# Nanobody mutations against a Micrococcales anti-sigma factor antagonist

Target: MNLDVSTREVGDVTVVAIAGEVDVFSAPALRDEMNRVIAEGRTRLVADLTDVPFLDSTGLGVLVGRLKAVRQQQGELRLVIASDRLLRNFSITGLDKVFRIYPTADKALADLS

Starting nanobody binder, numbered sequentially: QVQLVQSGGGLVQAGGSLRLSCAASVRISSLLSIGWYRQAPGKQRELVADIILGIYYNYADSGKGRFTISRDNAKNTVYLQMNRLKPEDTAVYYCHAMYYSGGWKDAWGQGTQVTVSS

A model of the two together, with the target as the first chain:
């Protein structure tokens, strides 16, 4: 049940690193931490899901909600996903067309140059 | 293109209730999100409540416990029930939908004034 969410700054981009399972119990913590980052004016985001072994439909809803929030402030939200299982979740829901998804944080950050 | 047509709103005394309606030109299930924003004079537009992926119901803290978003799928309509209204709820309320069609798209309703007198 433990979810670890940490942040680091790379220029004007904030990388939100997420580790652990995202489910109905932990998704509020992810939402709240991302809301805090956005409220501080940090709206160019990379959500790094490399260490997320499981992401349910509640977690998908949080990510769509955060995308919506940053778009309202002319920002962006990019995802880092290396897991074939997680990529399949996005493909099944059509969310792979909605999000910019990268295999590594380095690739997500390189598009910011 | 998705079109949103709002109804409801008006003047009400503090402590009163209003229900806003928003009819979409498409099925609610085809939208990534649909919900309500509000904008008071001199303030930024802020989220009030929305439904994401047809199943996740979210509420801003300012209205939590007083406001309820709901839907009638047969009518392609979402509602915002606002109870125990306060003067600080005075704003123009906008229905908003987000959907994907060759890119991200947004649809906005025309807006409706809600005025809460003390």
């Amino acid at each position: 049940m433990n979810l670890d969410v940490s942040t680091r700054e790379v220029g004007d981009v904030t990388v939100v690193a997420i580790a652990g399972e995202v489910d109905v119990f932990s998704a509020p913590a992810l939402r709240d931490e991302m809301n805090r980052v956005i409220a501080e004016g940090r709206t160019r985001l990379v959500a790094d899901l490399t260490d997320v072994p499981f992401l349910d439909s509640t977690g998908l809803g949080v990510l769509v909600g955060r995308l919506k929030a940053v778009r309202q402030q002319q920002g962006e939200l990019r995802l880092v996903i290396a897991s074939d299982r997680l990529l399949r979740n996005f493909s099944i829901t059509g969310l792979d067309k909605v999000f910019r998804i990268y295999p590594t944080a380095d690739k997500a950050l390189a598009d910011l140059s | 293109q998705v079109q949103l047509v709002q109804s409801g709103g008006g003047l009400v005394q503090a402590g009163g209730s209003l229900r806003l309606s928003c009819a979409a030109s498409v099925r609610i299930s085809s939208l990534l999100s649909i919900g309500w924003y509000r904008q008071a004079p001199g303030k930024q537009r802020e989220l009030v409540a929305d439904i994401i992926l047809g199943i996740y119901y979210n509420y801003a803290d300012s209205g939590k416990g007083r406001f309820t978003i709901s839907r009638d799928n047969a009518k392609n309509t979402v509602y915002l029930q606002m109870n125990r209204l306060k003067p600080e709820d005075t704003a123009v309320y906008y229905c908003h939908a987000m959907y994907y069609s060759g890119g991200w798209k947004d649809a906005w309703g025309q807006g409706t004034q809600v005025t809460v007198s003390s």

All structures and outcomes here are computed, and none has been confirmed by experiment.

## Leu32→Ile

Q: Binder Leu32, in CDR1, rests against target Val98. How does Leu32→Ile compare in predicted affinity with the reference, initially the starting design?

A: It falls short in the prediction and is dropped. The mutant cannot be placed reliably on the target, so contacts offer no explanation.

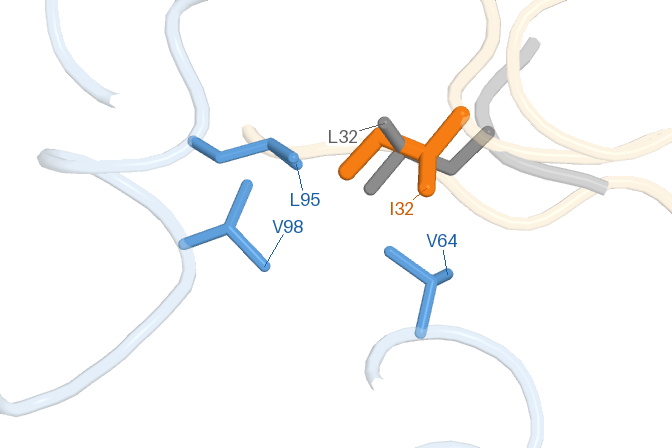
Leu32→Ile with target Val64, Leu95 and Val98; close-ups show old side chains in gray, new ones in orange and target residues in blue. These views use one predicted model apiece and draw its polar contacts as dashes; some don't hold up in repeat predictions, and the text doesn't count them.

## Ser33→Thr and Asp106→Thr

Q: Binder Ser33 (CDR1) hydrogen-bonds to target Lys68, and binder Asp106 (CDR3) forms a salt bridge with target Arg71. Do Ser33→Thr and Asp106→Thr strengthen predicted binding?

A: No, predicted binding weakens and the reference stays. The pose is uncertain; either the added methyl at 33 or the lost charge at 106 could be responsible.

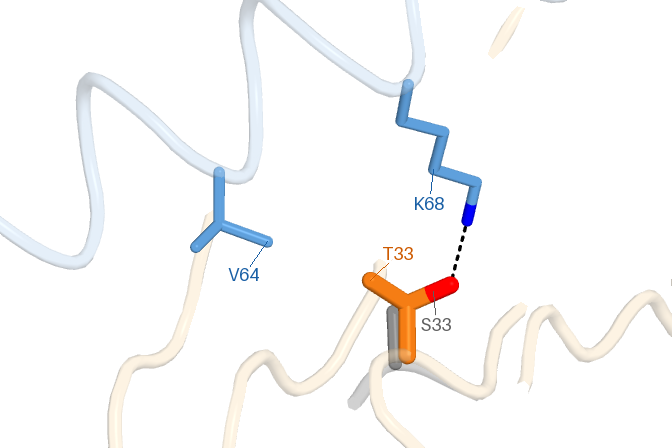
Ser33→Thr with target Val64 and Lys68.

## Leu32→Ile and Tyr100→Phe

Q: Binder Leu32 touches target Val98, while binder Tyr100 (CDR3) lies against target Lys97 and Val98 and hydrogen-bonds to the Lys97 backbone. Which way do Leu32→Ile and Tyr100→Phe shift predicted affinity?

A: Downward, with no dependable pose, so neither is kept. Phenylalanine lacks tyrosine's hydroxyl, but Leu32→Ile alone also loses, so that need not be the cause.

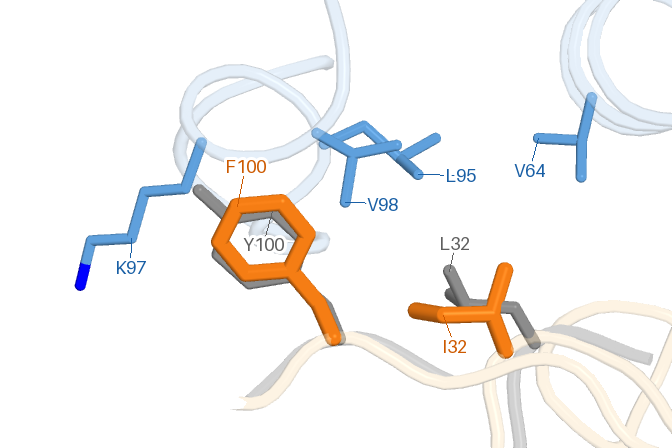
Leu32→Ile and Tyr100→Phe with target Val64, Leu95, Lys97 and Val98.

## Ser33→Tyr and Ile52→Trp

Q: Binder Ser33 bonds to target Lys68, and binder Ile52 (CDR2) sits against target Gly61 and Val64. Would Ser33→Tyr with Ile52→Trp make a stronger or weaker candidate?

A: Much weaker, the prediction suggests, and the reference stands. No clear binding arrangement emerges. Either large ring might crowd the target's helix.

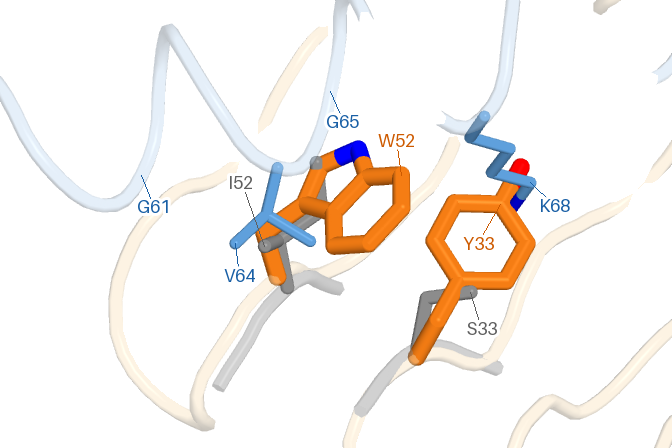
Ser33→Tyr and Ile52→Trp, overlaid on the earlier pose, with target Gly61, Val64, Gly65 and Lys68.

## Ser33→Trp

Q: Binder Ser33 hydrogen-bonds to target Lys68. True or false: Ser33→Trp alone would favor binding.

A: False; it is predicted to disfavor binding heavily and is discarded. The pose is unresolved, but this single mutation suggests that a small polar side chain fits beside target Lys68 where a bulky one cannot.

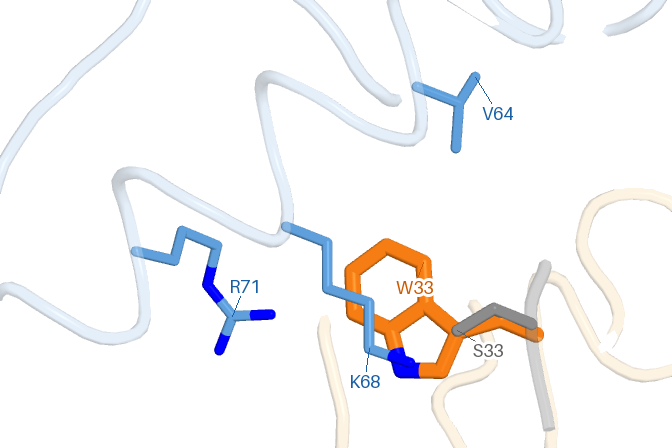
Ser33→Trp with target Val64, Lys68 and Arg71.

## Ile55→Ser

Q: Binder Ile55, in CDR2, has no lasting contact with the target. Is Ile55→Ser a good or bad idea for binding?

A: A good idea: predicted affinity rises, and this mutant becomes the reference. Ser55 makes no lasting contact either. Elsewhere, binder Leu32 meets target Val64, binder Ser33 nestles against target Lys68, and the backbone of binder Arg45 hydrogen-bonds to target Gln72, while binder Tyr100 loses its packing with target Val98. The benefit seems indirect, perhaps through a change in how the loop sits.

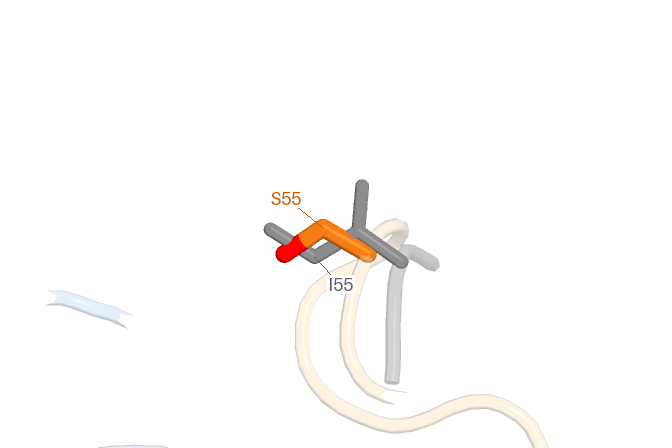
Ile55→Ser, with no target residue near enough to draw.

## Asn58→Asp and Tyr100→Arg

Q: Binder Asn58 (CDR2) grazes target Arg66, and binder Tyr100 leans on target Lys97. How does the mutant with Asn58→Asp and Tyr100→Arg compare with the reference?

A: It far outperforms the reference in predicted affinity, and both mutations carry forward. Asp58 forms salt bridges with target Arg31 and Arg66, whereas Arg100 only brushes target Lys97 and Val98. The backbone of binder Tyr59 gains a hydrogen bond to target Arg31, and binder Tyr37 meets target Gln72, though binder Leu32 leaves target Val64. Pairing an acid with the arginines plausibly drives the gain, but neither mutation is tested alone.

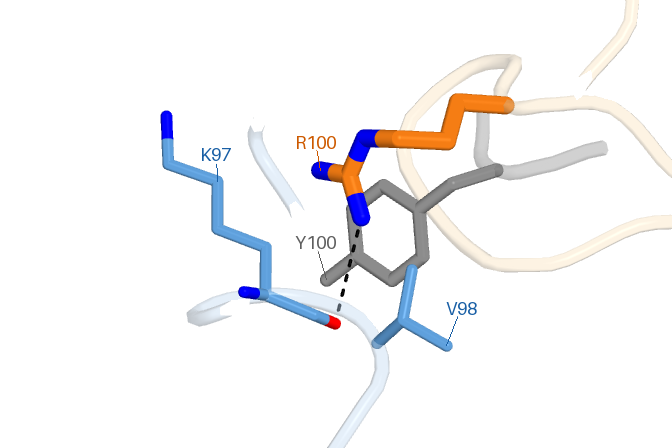
Tyr100→Arg with target Lys97 and Val98.

## Trp104→Asp

Q: Binder Trp104 (CDR3) covers target Leu67, Arg71 and Val98. Does Trp104→Asp bring stronger predicted binding?

A: No; predicted binding matches the reference, which stays. Asp104 only skims target Arg71, and binder Leu32 regains target Val64. Despite its broad contact, the tryptophan appears dispensable.

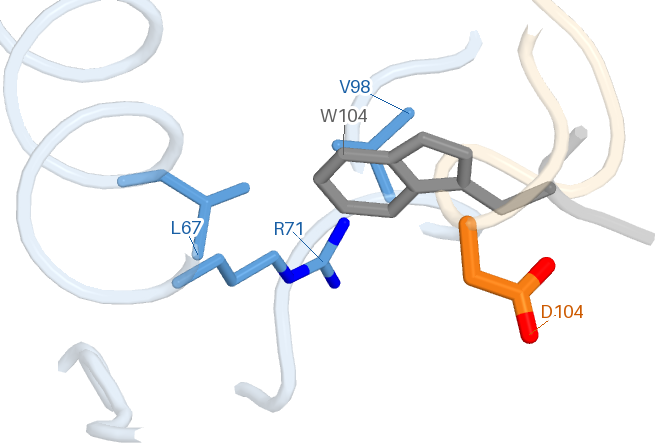
Trp104→Asp with target Leu67, Arg71 and Val98.

## Asp50→Leu

Q: Binder Asp50 (CDR2) forms a salt bridge with target Lys68. In which direction does Asp50→Leu move predicted affinity?

A: Sharply downward, so Asp50 stays. The mutant has no trustworthy pose. Leucine cannot balance the lysine's charge, and burying that charge unpaired is probably costly.

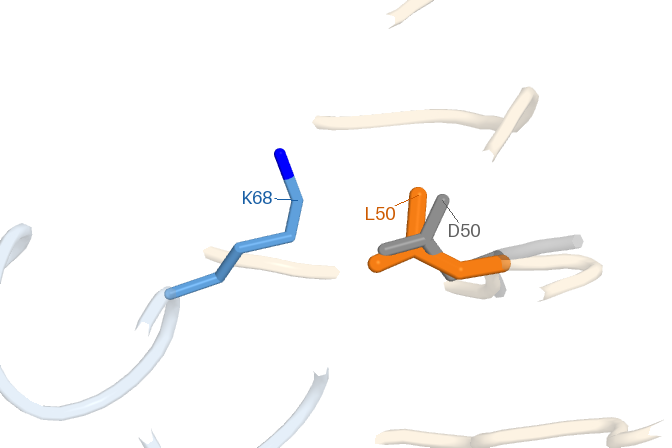
Asp50→Leu with target Lys68.

## Leu32→Ile

Q: In the current reference, binder Leu32 only just reaches target Val98. Would Leu32→Ile give a stronger or weaker candidate?

A: Stronger, by prediction, and it becomes the reference. Ile32 lightly touches target Val64, Leu95 and Val98. Binder Arg100 gains a hydrogen bond to the backbone of target Thr93, while binder Trp104 releases target Leu67. The same mutation loses in the starting design, so its value evidently depends on the rest of the binder; the light contacts alone do not explain the reversal.

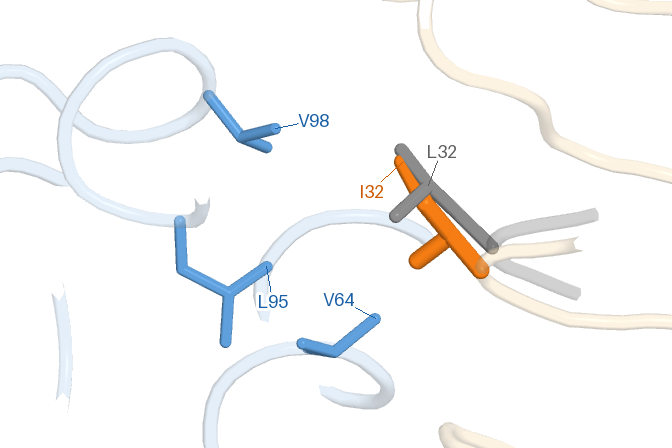
Leu32→Ile with target Val64, Leu95 and Val98.

## Ile52→Leu and Leu53→His

Q: In CDR2, binder Ile52 contacts target Gly61 and Val64, and binder Leu53 contacts target Leu60 and Leu95. True or false: Ile52→Leu with Leu53→His would favor binding.

A: False; the pair is predicted to disfavor binding and is dropped. Leu52 trades target Val64 for Gly65, and His53 adds target Ser57 and Thr93 to the leucine contacts. Binder Ile32 settles against target Val64, but binder Tyr56 loses target Gly61. A polar ring among leucines, or a poorer shape at 52, may outweigh the wider reach.

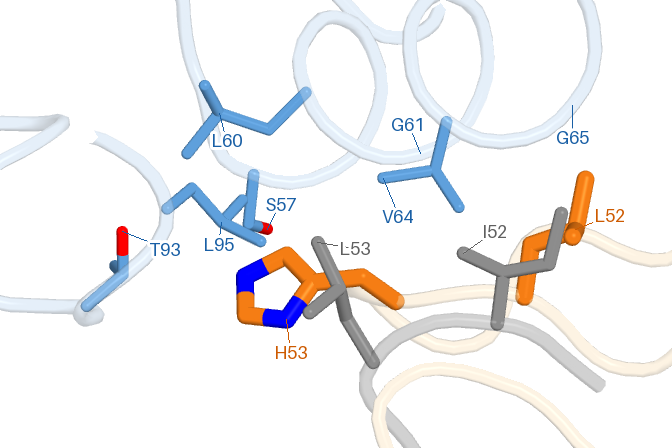
Ile52→Leu and Leu53→His with target Ser57, Leu60, Gly61, Val64, Gly65, Thr93 and Leu95.

## Asp58→Trp

Q: Binder Asp58 pairs with target Arg31 and Arg66. Asp58→Trp: good or bad idea?

A: A bad idea; predicted binding drops steeply, and Asp58 stays. Trp58 holds no stable contact, and the backbone bond from binder Tyr59 to target Arg31 disappears. This supports the inference that these arginines need an acidic partner.

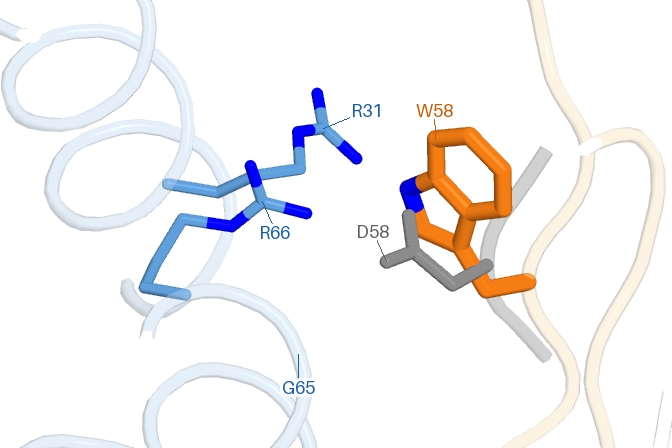
Asp58→Trp with target Arg31, Gly65 and Arg66.

## Gly103→Thr

Q: Binder Gly103 (CDR3) skims target Lys97 and Val98. How does Gly103→Thr compare with the reference?

A: Its predicted affinity matches closely, so the reference is unchanged. Thr103 makes the same faint contacts, suggesting a peripheral position with room to spare.

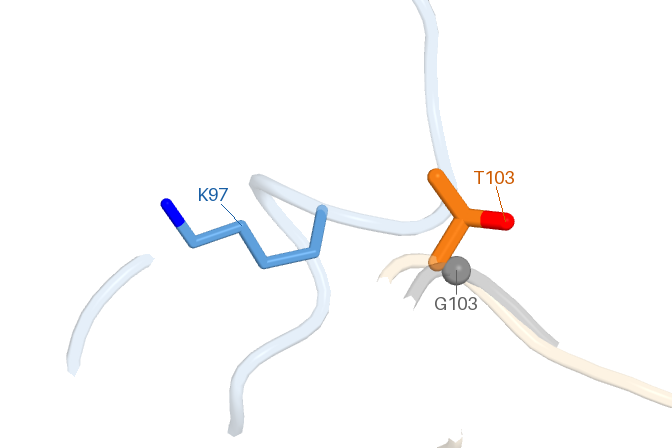
Gly103→Thr with target Lys97.

## Ser33→Arg and Asp50→Pro

Q: Binder Ser33 and Asp50 both engage target Lys68. Do Ser33→Arg and Asp50→Pro strengthen predicted binding?

A: No, predicted binding weakens greatly, and both are rejected. The pose is unreliable. Arginine could repel the lysine, while proline removes its counter-charge and may distort the binder's backbone; their separate effects are unknown.

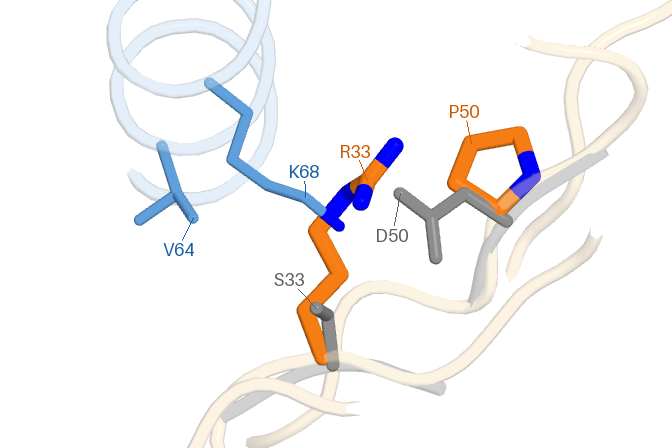
Ser33→Arg and Asp50→Pro, overlaid on the earlier pose, with target Val64 and Lys68.

## Gly102→Arg and Trp104→Tyr

Q: Binder Gly102 (CDR3) grazes target Lys97, and binder Trp104 rests on target Arg71 and Val98. Which way do Gly102→Arg and Trp104→Tyr shift predicted affinity?

A: Neither way, so the reference remains. Arg102 finds no regular partner. Tyr104 keeps the packing and hydrogen-bonds to target Arg71, but that bond brings no evident net gain.

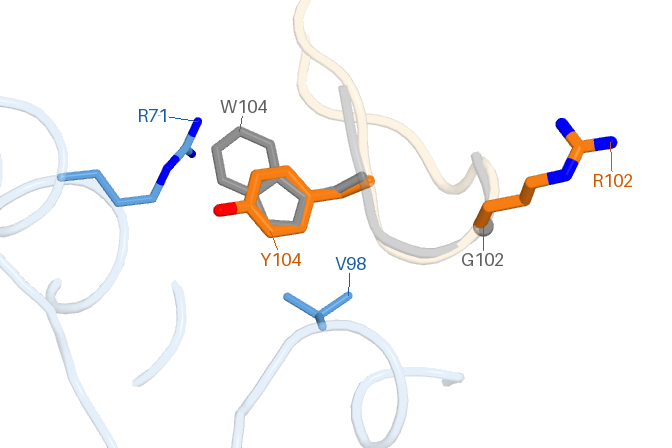
Gly102→Arg and Trp104→Tyr with target Arg71 and Val98.

## Tyr56→Asn and Asp58→Glu

Q: Binder Tyr56 (CDR2) lies over target Thr58, Gly61 and Val62, and binder Asp58 bridges target Arg31 and Arg66. Would Tyr56→Asn with Asp58→Glu be a stronger or weaker candidate?

A: Neither; it is predicted to be equivalent and is not adopted. Asn56 keeps target Gly61 and hydrogen-bonds to the backbone of target Ser57. Glu58 pairs only with target Arg66. Binder Tyr59 loses its bond to target Arg31, while binder Leu53 gains target Val64. Retaining the negative charge may be enough, with new contacts offsetting the losses.

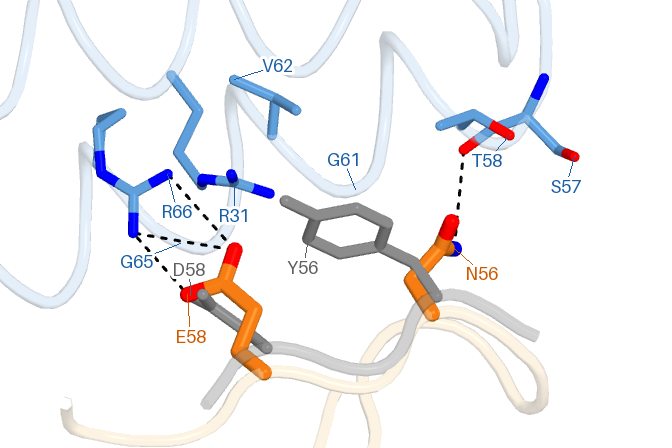
Tyr56→Asn and Asp58→Glu with target Arg31, Ser57, Thr58, Gly61, Val62 and Arg66.

## Trp104→Glu

Q: Binder Trp104 contacts target Arg71 and Val98. True or false: Trp104→Glu would favor binding.

A: False; predicted binding is essentially unaffected, and Trp104 stays. Glu104 forms a salt bridge with target Arg71, while binder Arg100 swaps its bond to target Thr93 for contact with target Lys97. With aspartate and tyrosine also tolerated, position 104 seems to have little influence.

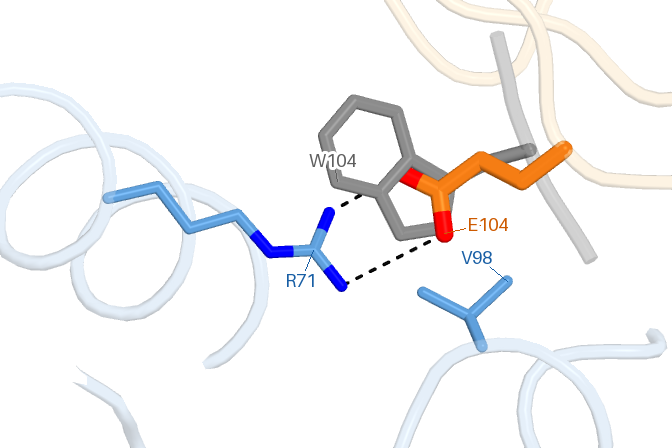
Trp104→Glu with target Arg71 and Val98.

## Tyr59→Phe and Arg100→Lys

Q: The backbone of binder Tyr59 (CDR2) hydrogen-bonds to target Arg31, and binder Arg100 bonds to the backbone of target Thr93. Are Tyr59→Phe and Arg100→Lys a good or bad idea?

A: Neither, really. Predicted binding holds steady and the reference stays. Both bonds persist, presumably because a backbone bond needs no tyrosine hydroxyl, and lysine can donate a hydrogen bond much as arginine does.

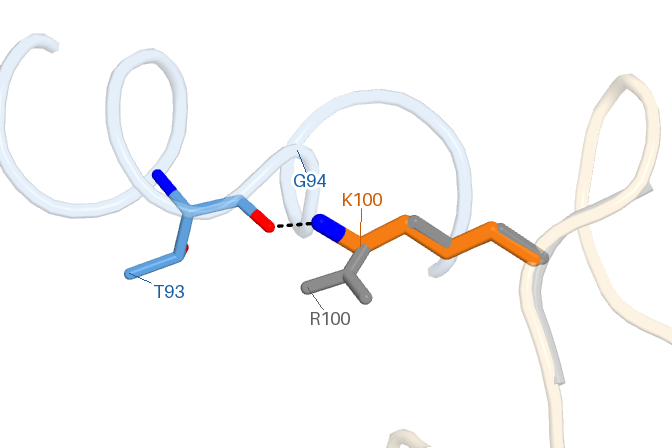
Arg100→Lys with target Thr93 and Gly94.

## Ser33→Leu and Asp58→Tyr

Q: Binder Ser33 bonds to target Lys68, and binder Asp58 pairs with target Arg31 and Arg66. How does the mutant with Ser33→Leu and Asp58→Tyr compare with the reference?

A: It falls far short in predicted affinity and is dropped. No convincing pose is found. Each mutation puts a larger, uncharged group beside basic target residues, so either or both could be responsible.

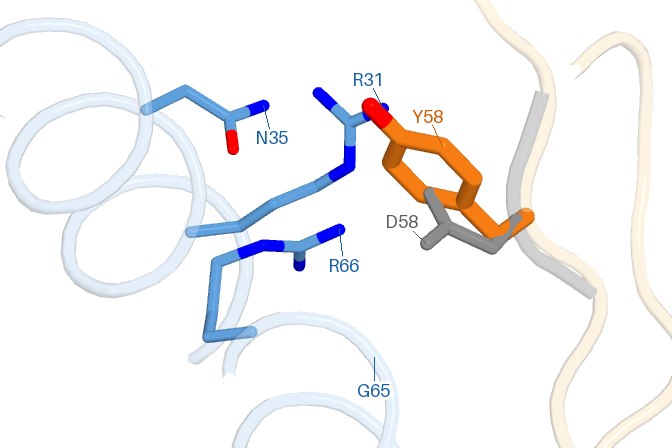
Asp58→Tyr, overlaid on the earlier pose, with target Arg31, Asn35, Gly65 and Arg66.

## What the predictions favor

The best design carries Leu32→Ile, Ile55→Ser, Asn58→Asp and Tyr100→Arg. Its interface is modelled with confidence, and its predicted binding is far better than the starting design's.

Final binder: QVQLVQSGGGLVQAGGSLRLSCAASVRISSLISIGWYRQAPGKQRELVADIILGSYYDYADSGKGRFTISRDNAKNTVYLQMNRLKPEDTAVYYCHAMYRSGGWKDAWGQGTQVTVSS

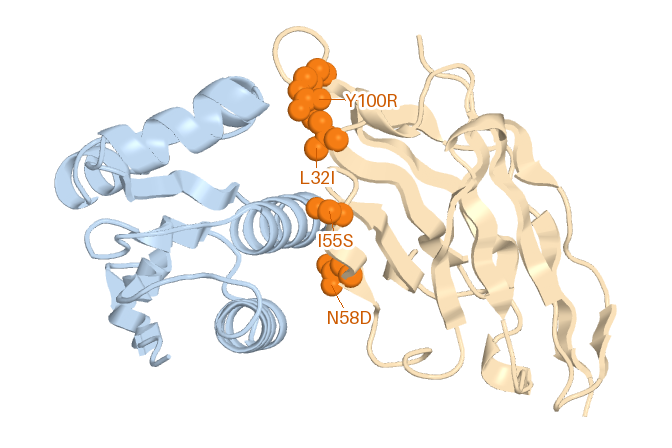
The final complex, with the target pale blue, the binder pale orange and side chains that differ from the start as orange spheres.

The predictions favor acids facing the target's basic residues: binder Asp50 at target Lys68, supported by the small polar binder Ser33, and an acid at binder position 58 for target Arg31 and Arg66. They also favor keeping the aliphatic binder Ile52 and Leu53 against the nonpolar patch of target Leu60, Gly61, Val64 and Leu95.

Binder position 100 can reach the backbone of target Thr93 with arginine or lysine. Serine is preferred to isoleucine at binder position 55, and isoleucine at 32 helps only with the other retained mutations in place. Binder positions 102 to 104 appear tolerant, and a new bond from 104 to target Arg71 adds no clear benefit.

The predictions argue against enlarging binder Ser33, removing the charge of binder Asp50, or putting an aromatic ring at binder position 58.